Interviewer: The target is the PH domain of human unconventional myosin-X: EALKQGWLHKKGGGSSTLSRRNWKKRWFVLRQSKLMYFENDSEEKLKGTVEVRTAKEIIDNTTKENGIDIIMADRTFHLIAESPEDASQWFSVLSQVHA

The starting binder is a nanobody: EVQLVESGGGLVQPGGSLRLSCAASGRTSGLVNLAWYRQAPGKGRELVAGIDDEGDTLYADSVKGRFTISRDNAKNTLYLQMNSLRPEDTAVYYCVAEQSVLRRGLGYTEYYKIYWGQGTLVTVSS

This is the structural model for those sequences.
């Protein structure tokens, strides 16, 4: 049912002024065009949803190993996959949904 | 462009409770972080609690277990529930918001704007 799911590290939003801009490990699930992420793989605590079709751009981010950026209208999601192969698979499936 | 208006401050006895509210209006898209700061007389402003757009929170050690921050994104409203209040919690409480803005040039550049409310006074005194 999911096109892809797995662990990714996601950077917190905003600057460090009001929050800790820490990398957070999240369970990501891509179903159709919606990329949902949860606190863990039980999928009991949804932390957010990204409508991939509305992204401005999806970039494999070469400034960080295994990095993927999803540029939305009002923020960028910075993701890091667990391996180069996982990064390539995530980039491919996200790009196909975005196209 | 974003206006923040706090309410809910007042005089309360030690051990009491108050709930602060902060209404955001204007161009409110992209509010990625919201926070409460406070300033006691003769002291600098200090972070009390913060909440991001995923609902993840942080608290100053002095308020952990007594204060709860929450946000209602549909109403663009930030709350601070303050329980077990102490005289040292006396301060002006400020709502603070950080807005993410995406600006197009040669590519997309993300930057942030920070907005402060005017503050609401909380006095904890017998």
């Amino acid at each position: 049912e999911a096109l892809k799911q797995g662990w990714l590290h996601k950077k917190g939003g905003g600057s460090s002024t009001l929050s800790r801009r820490n990398w957070k490990k999240r369970w990501f699930v891509l179903r159709q065009s919606k990329l949902m992420y949860f606190e863990n793989d039980s999928e009991e605590k949804l932390k957010g949803t990204v409508e991939v079709r509305t992204a401005k751009e999806i970039i494999d981010n070469t400034t960080k190993e295994n990095g993927i950026d999803i540029i939305m209208a009002d923020r960028t999601f910075h993701l890091i996959a667990e391996s180069p192969e996982d990064a390539s698979q995530w980039f491919s499936v996200l790009s196909q949904v975005h196209a | 462009e974003v206006q923040l208006v706090e309410s809910g401050g007042g005089l309360v006895q030690p051990g009491g409770s108050l709930r602060l509210s902060c209404a955001a209006s204007g161009r409110t898209s992209g509010l990625v972080n919201l926070a409460w700061y406070r300033q006691a007389p003769g002291k600098g402003r200090e972070l009390v609690a913060g909440i991001d757009d995923e609902g993840d929170t942080l608290y100053a050690d002095s308020v952990k277990g007594r204060f709860t921050i929450s946000r209602d994104n549909a109403k663009n409203t930030l709350y601070l529930q303050m329980n077990s209040l102490r005289p040292e919690d006396t301060a002006v409480y400020y709502c603070v918001a950080e807005q993410s803005v995406l600006r197009r040039g040669l590519g997309y550049t993300e930057y942030y704007k920070i907005y402060w409310g005017q503050g609401t006074l909380v006095t904890v005194s017998s």

Where do they meet?

Designer: The binder's CDR1 and CDR3 hold the target loop around G13 to S19, and CDR3 also reaches the target's I71 to D74. Acidic CDR2 residues face the target's basic K10, K24, R26 and K47. Numbering is sequential along each chain, with no antibody scheme. All structures and binding effects here are computed rather than measured.

Interviewer: What happens with E to L at position 98 plus L to I at position 102?

Designer: In CDR3, E98 lies against target G14, S15 and L18 and hydrogen-bonds to S15, while L102 touches target I71 and A73. Predicted binding is reduced, so the starting design remains the parent, the best so far. The variant has no reliable pose, and this pair alone cannot show which mutation is responsible.

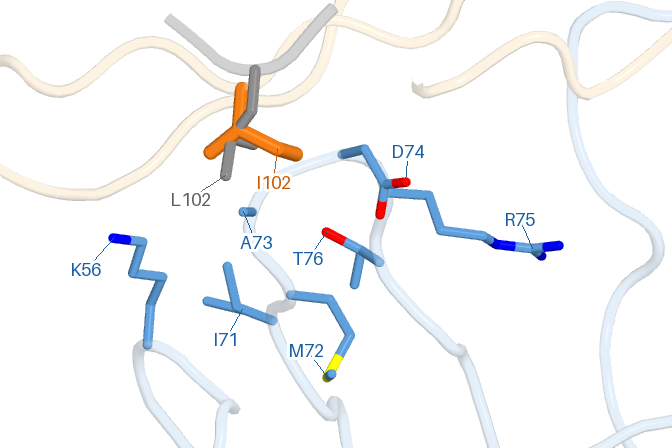
L to I at position 102, with the old side chain gray, the new one orange, and target residues including I71 and A73 blue. The close-ups each come from a single predicted structure, whose polar contacts are dashed; some don't hold up in repeat predictions, and the text doesn't count them.

Interviewer: And L to I at position 102 alone?

Designer: L102 again starts against target I71 and A73. Predicted binding is greatly improved, and this variant becomes the parent. I102 rests on target A73, D74 and R75, while binder Y108 gains contact with target E57 and binder Y112 hydrogen-bonds to target R21. Isoleucine branches closer to the backbone, which may suit this loop. The comparison also implicates L98 in the previous loss.

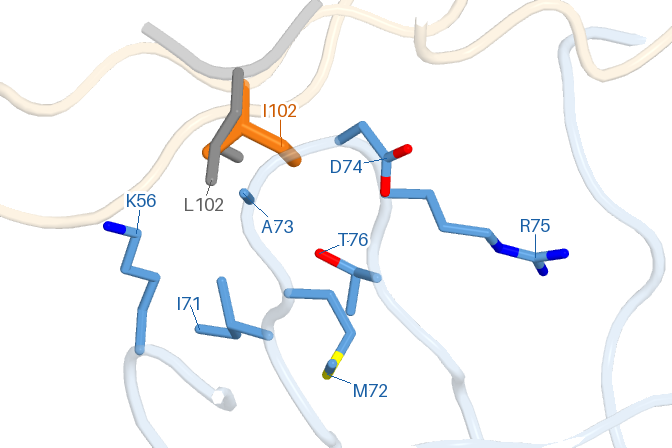
L to I at position 102, beside target I71 through T76.

Interviewer: What about I to H at position 102?

Designer: I102 sits on target A73, D74 and R75. With histidine, predicted binding is sharply reduced. No dependable pose emerges, but a flat, polar ring is plausibly a poor substitute for a branched hydrocarbon.

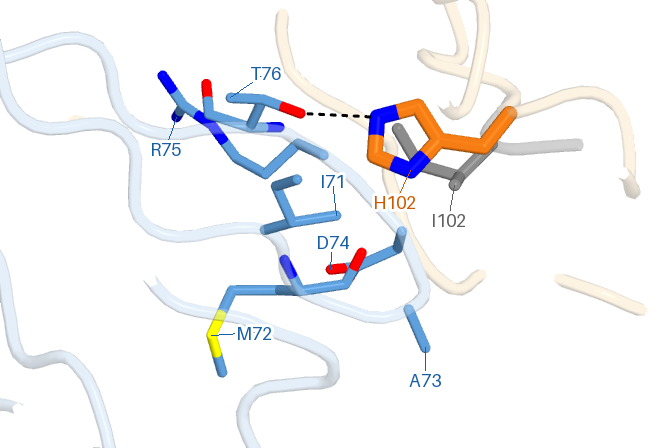
I to H at position 102, near target A73, D74 and R75.

Interviewer: Suppose N to D at position 33 comes with E to D at position 54?

Designer: In CDR1, N33 touches target L18 and hydrogen-bonds to S19 and the G13 backbone. In CDR2, E54 forms salt bridges with target K10, K24 and R26 and contacts target Y37 and K47. The pair reduces predicted binding. D33 gains a salt bridge to target R21 but loses the G13 bond, and the shorter D54 no longer reaches K24 or K47. Either loss could matter.

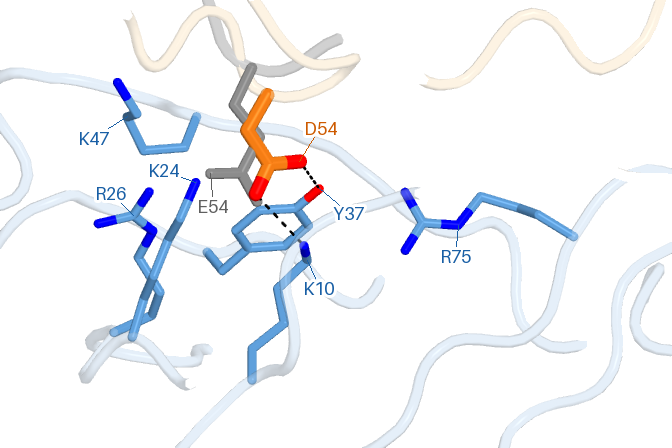
E to D at position 54, among target K10, K24, R26, Y37 and K47.

Interviewer: How does E to W at position 54 fare?

Designer: E54 pairs with target K10, K24 and R26, and tryptophan in its place reduces predicted binding. The binder adopts a different pose, with W54 touching and hydrogen-bonding to target E39. A bulky neutral ring probably cannot hold the basic patch as a carboxylate does.

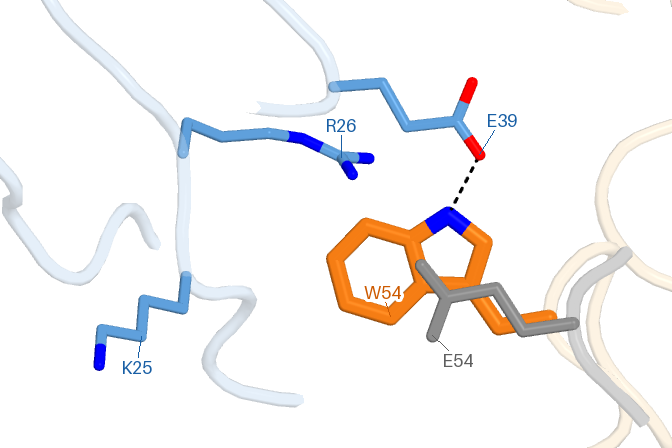
E to W at position 54, with the old binder overlaid on the new pose near target K25, R26 and E39.

Interviewer: And E to L at position 54?

Designer: This replaces the same salt-bridging glutamate. Predicted binding is greatly reduced, and the binder cannot be placed with confidence. Together, the variants here suggest that negative charge matters, and perhaps glutamate's reach too.

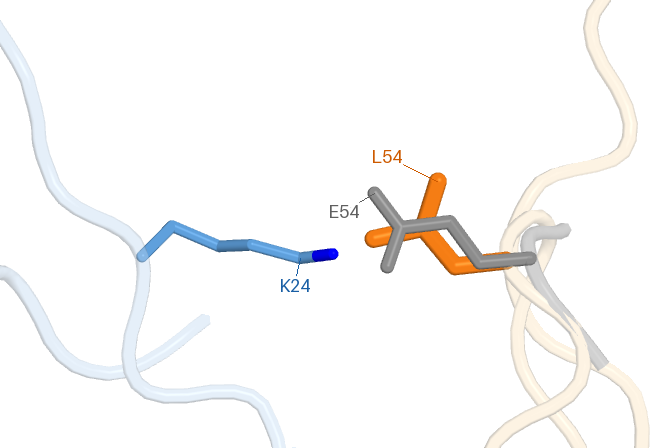
E to L at position 54, with the old binder overlaid on the new pose near target K24.

Interviewer: What does S to E at position 29 do?

Designer: S29 in CDR1 only grazes target D74. Predicted binding is reduced. E29 remains just as peripheral, while binder N33 loses its bond to target S19 and other contacts shift. Repulsion from the acidic D74 is possible, though so faint a contact explains little.

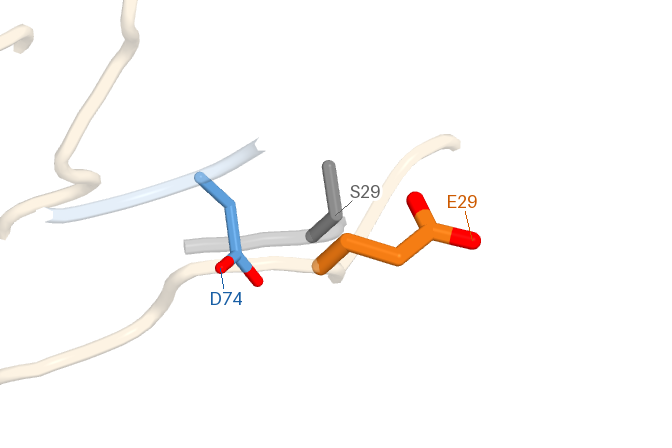
S to E at position 29, beside target D74.

Interviewer: How about I to M at position 102?

Designer: I102 lies against target A73, D74 and R75. Methionine reduces predicted binding. It touches the same residues, so its partners do not explain the difference. Isoleucine's more rigid, branched shape may fit better than a flexible chain.

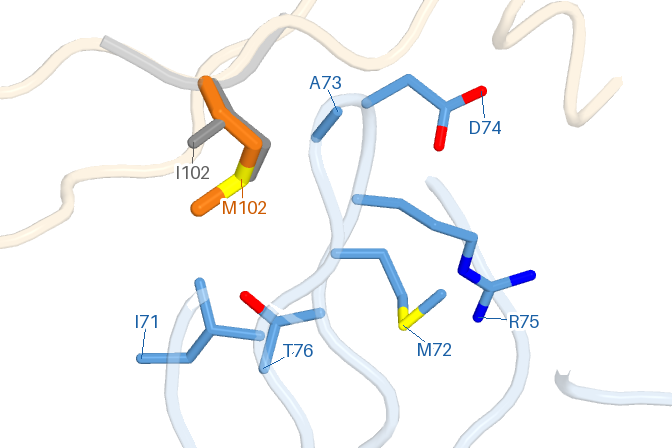
I to M at position 102, alongside target A73, D74 and R75.

Interviewer: What follows from V to L at position 32 with L to E at position 58?

Designer: V32 in CDR1 touches target G13, and L58 in CDR2 has no consistent partner. Predicted binding is improved, and both mutations pass into the parent. L32 keeps G13 and also reaches target R75, while E58 just brushes target L18. Leucine's extra reach may help, as may another acid near a basic surface, but neither mutation is isolated.

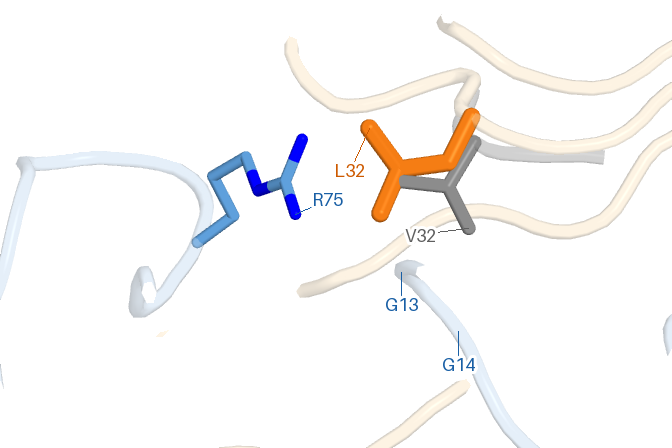
V to L at position 32, near target G13, G14 and R75.

Interviewer: What about E to V at position 98?

Designer: E98 contacts target G14, S15 and L18, hydrogen-bonding to both the side chain and backbone of S15. Predicted binding is reduced with valine. V98 keeps the packing but cannot form those bonds, and binder S100 loses its bond to target D74. The S15 bonds probably matter, which also fits the leucine result here.

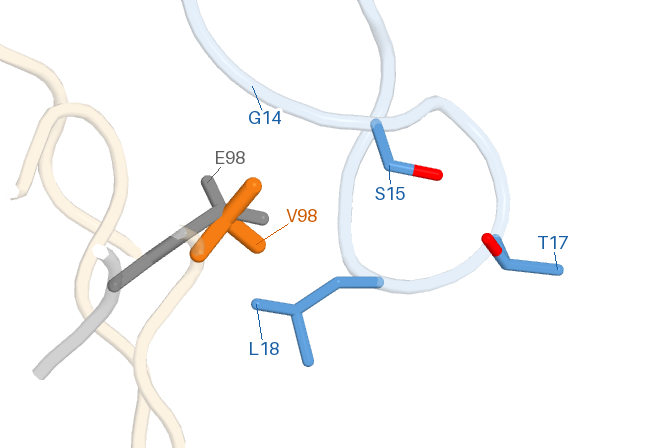
E to V at position 98, beside target G14, S15, T17 and L18.

Interviewer: And S to R at position 100?

Designer: S100 in CDR3 hydrogen-bonds to the backbone of target D74. Predicted binding is strongly reduced, leaving no trustworthy pose. Arginine may be too large for the space, or be repelled by target R75.

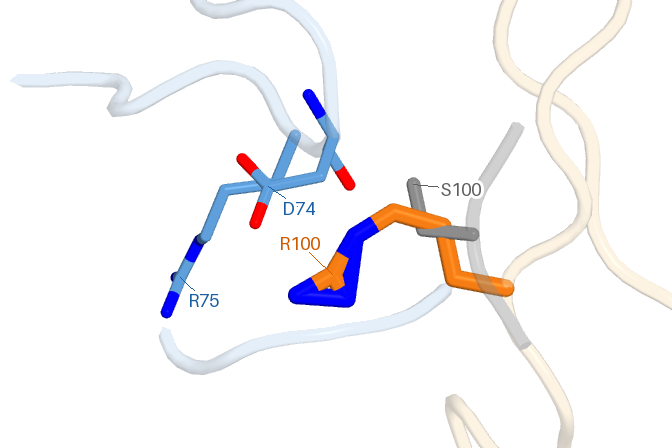
S to R at position 100, near target D74 and R75.

Interviewer: What if G to Y at position 30 joins E to P at position 98?

Designer: G30 in CDR1 scarcely meets target D74, while E98 holds target S15. Together the mutations greatly reduce predicted binding, and no convincing pose results. Proline cannot make glutamate's hydrogen bonds and constrains the backbone, while tyrosine may crowd CDR1. Their effects cannot be separated.

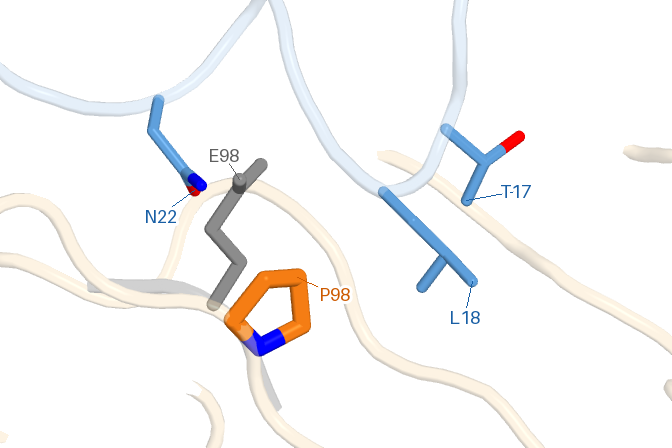
E to P at position 98, with the old binder overlaid on the new pose near target T17, L18 and N22.

Interviewer: How does D to E at position 56 compare?

Designer: D56 in CDR2 forms salt bridges with target K24, R26 and K47. Predicted binding is essentially unchanged, so the parent keeps aspartate. E56 retains R26 and K47 but lets go of K24, suggesting that this position tolerates either length of acid.

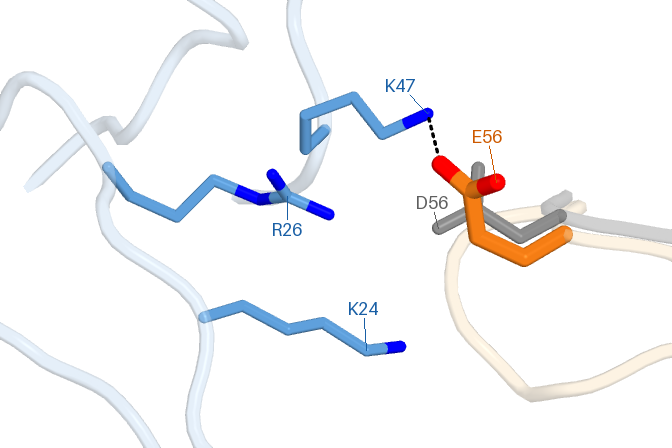
D to E at position 56, facing target K24, R26 and K47.

Interviewer: What does Y to F at position 112 bring?

Designer: Y112 in CDR3 rests against target G14 and S15 and hydrogen-bonds to the G14 backbone. Predicted binding is slightly improved, making this variant the parent. F112 keeps the packing without the bond. The ring seems to be the useful part, and the hydroxyl may not repay the cost of shedding its water.

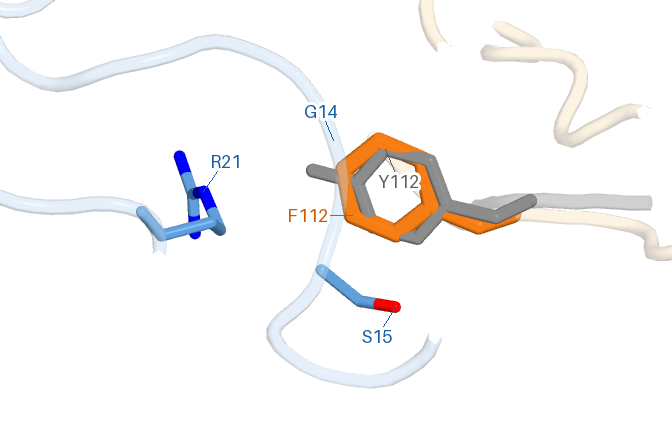
Y to F at position 112, near target G14, S15 and R21.

Interviewer: And N to D at position 33 by itself?

Designer: N33 touches target L18 and bonds to S19 and the G13 backbone. Here predicted binding is reduced. D33 keeps L18 and S19, but its backbone bond moves to target G14, and binder L32 and E98 lose some packing on that loop. Asparagine's amide can donate a hydrogen bond where aspartate cannot, which may be why both D33 variants lose the G13 bond.

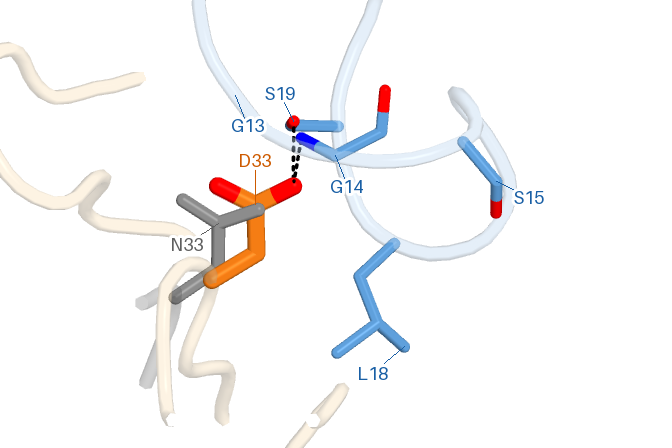
N to D at position 33, beside target G13, G14, L18 and S19.

Interviewer: Which design comes out best overall?

Designer: The one carrying L32, E58, I102 and F112: EVQLVESGGGLVQPGGSLRLSCAASGRTSGLLNLAWYRQAPGKGRELVAGIDDEGDTEYADSVKGRFTISRDNAKNTLYLQMNSLRPEDTAVYYCVAEQSVIRRGLGYTEYFKIYWGQGTLVTVSS

Its predicted binding is greatly improved over the start, with moderate confidence in the modelled interface. In this model, binder E58 forms a salt bridge with target R20.

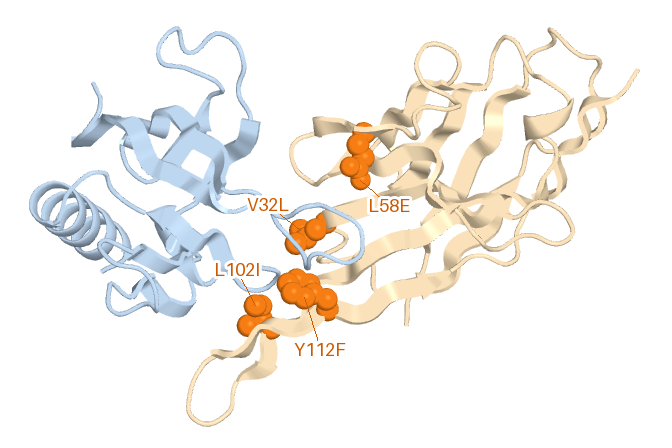
The whole final complex, with the target pale blue, the binder pale orange, and side chains that differ from the start as orange spheres.

Interviewer: So what does this target want from a binder?

Designer: The predictions favor an acidic CDR2 against target K10, K24, R26 and K47, with glutamate at binder position 54 and either acid at 56. Along the target's G13 to S19 loop, they favor hydrogen bonds from binder N33 and E98, and an aromatic ring at 112, where phenylalanine has a slight edge. Against target A73 to R75, they favor the binder's small, polar S100 and branched I102. Binder L32 and E58 are supported only as a pair.

On the binder, the predictions argue against hydrophobic replacements at 54 or 98, acids at 29 or 33, arginine at 100, and histidine, methionine or leucine in place of I102.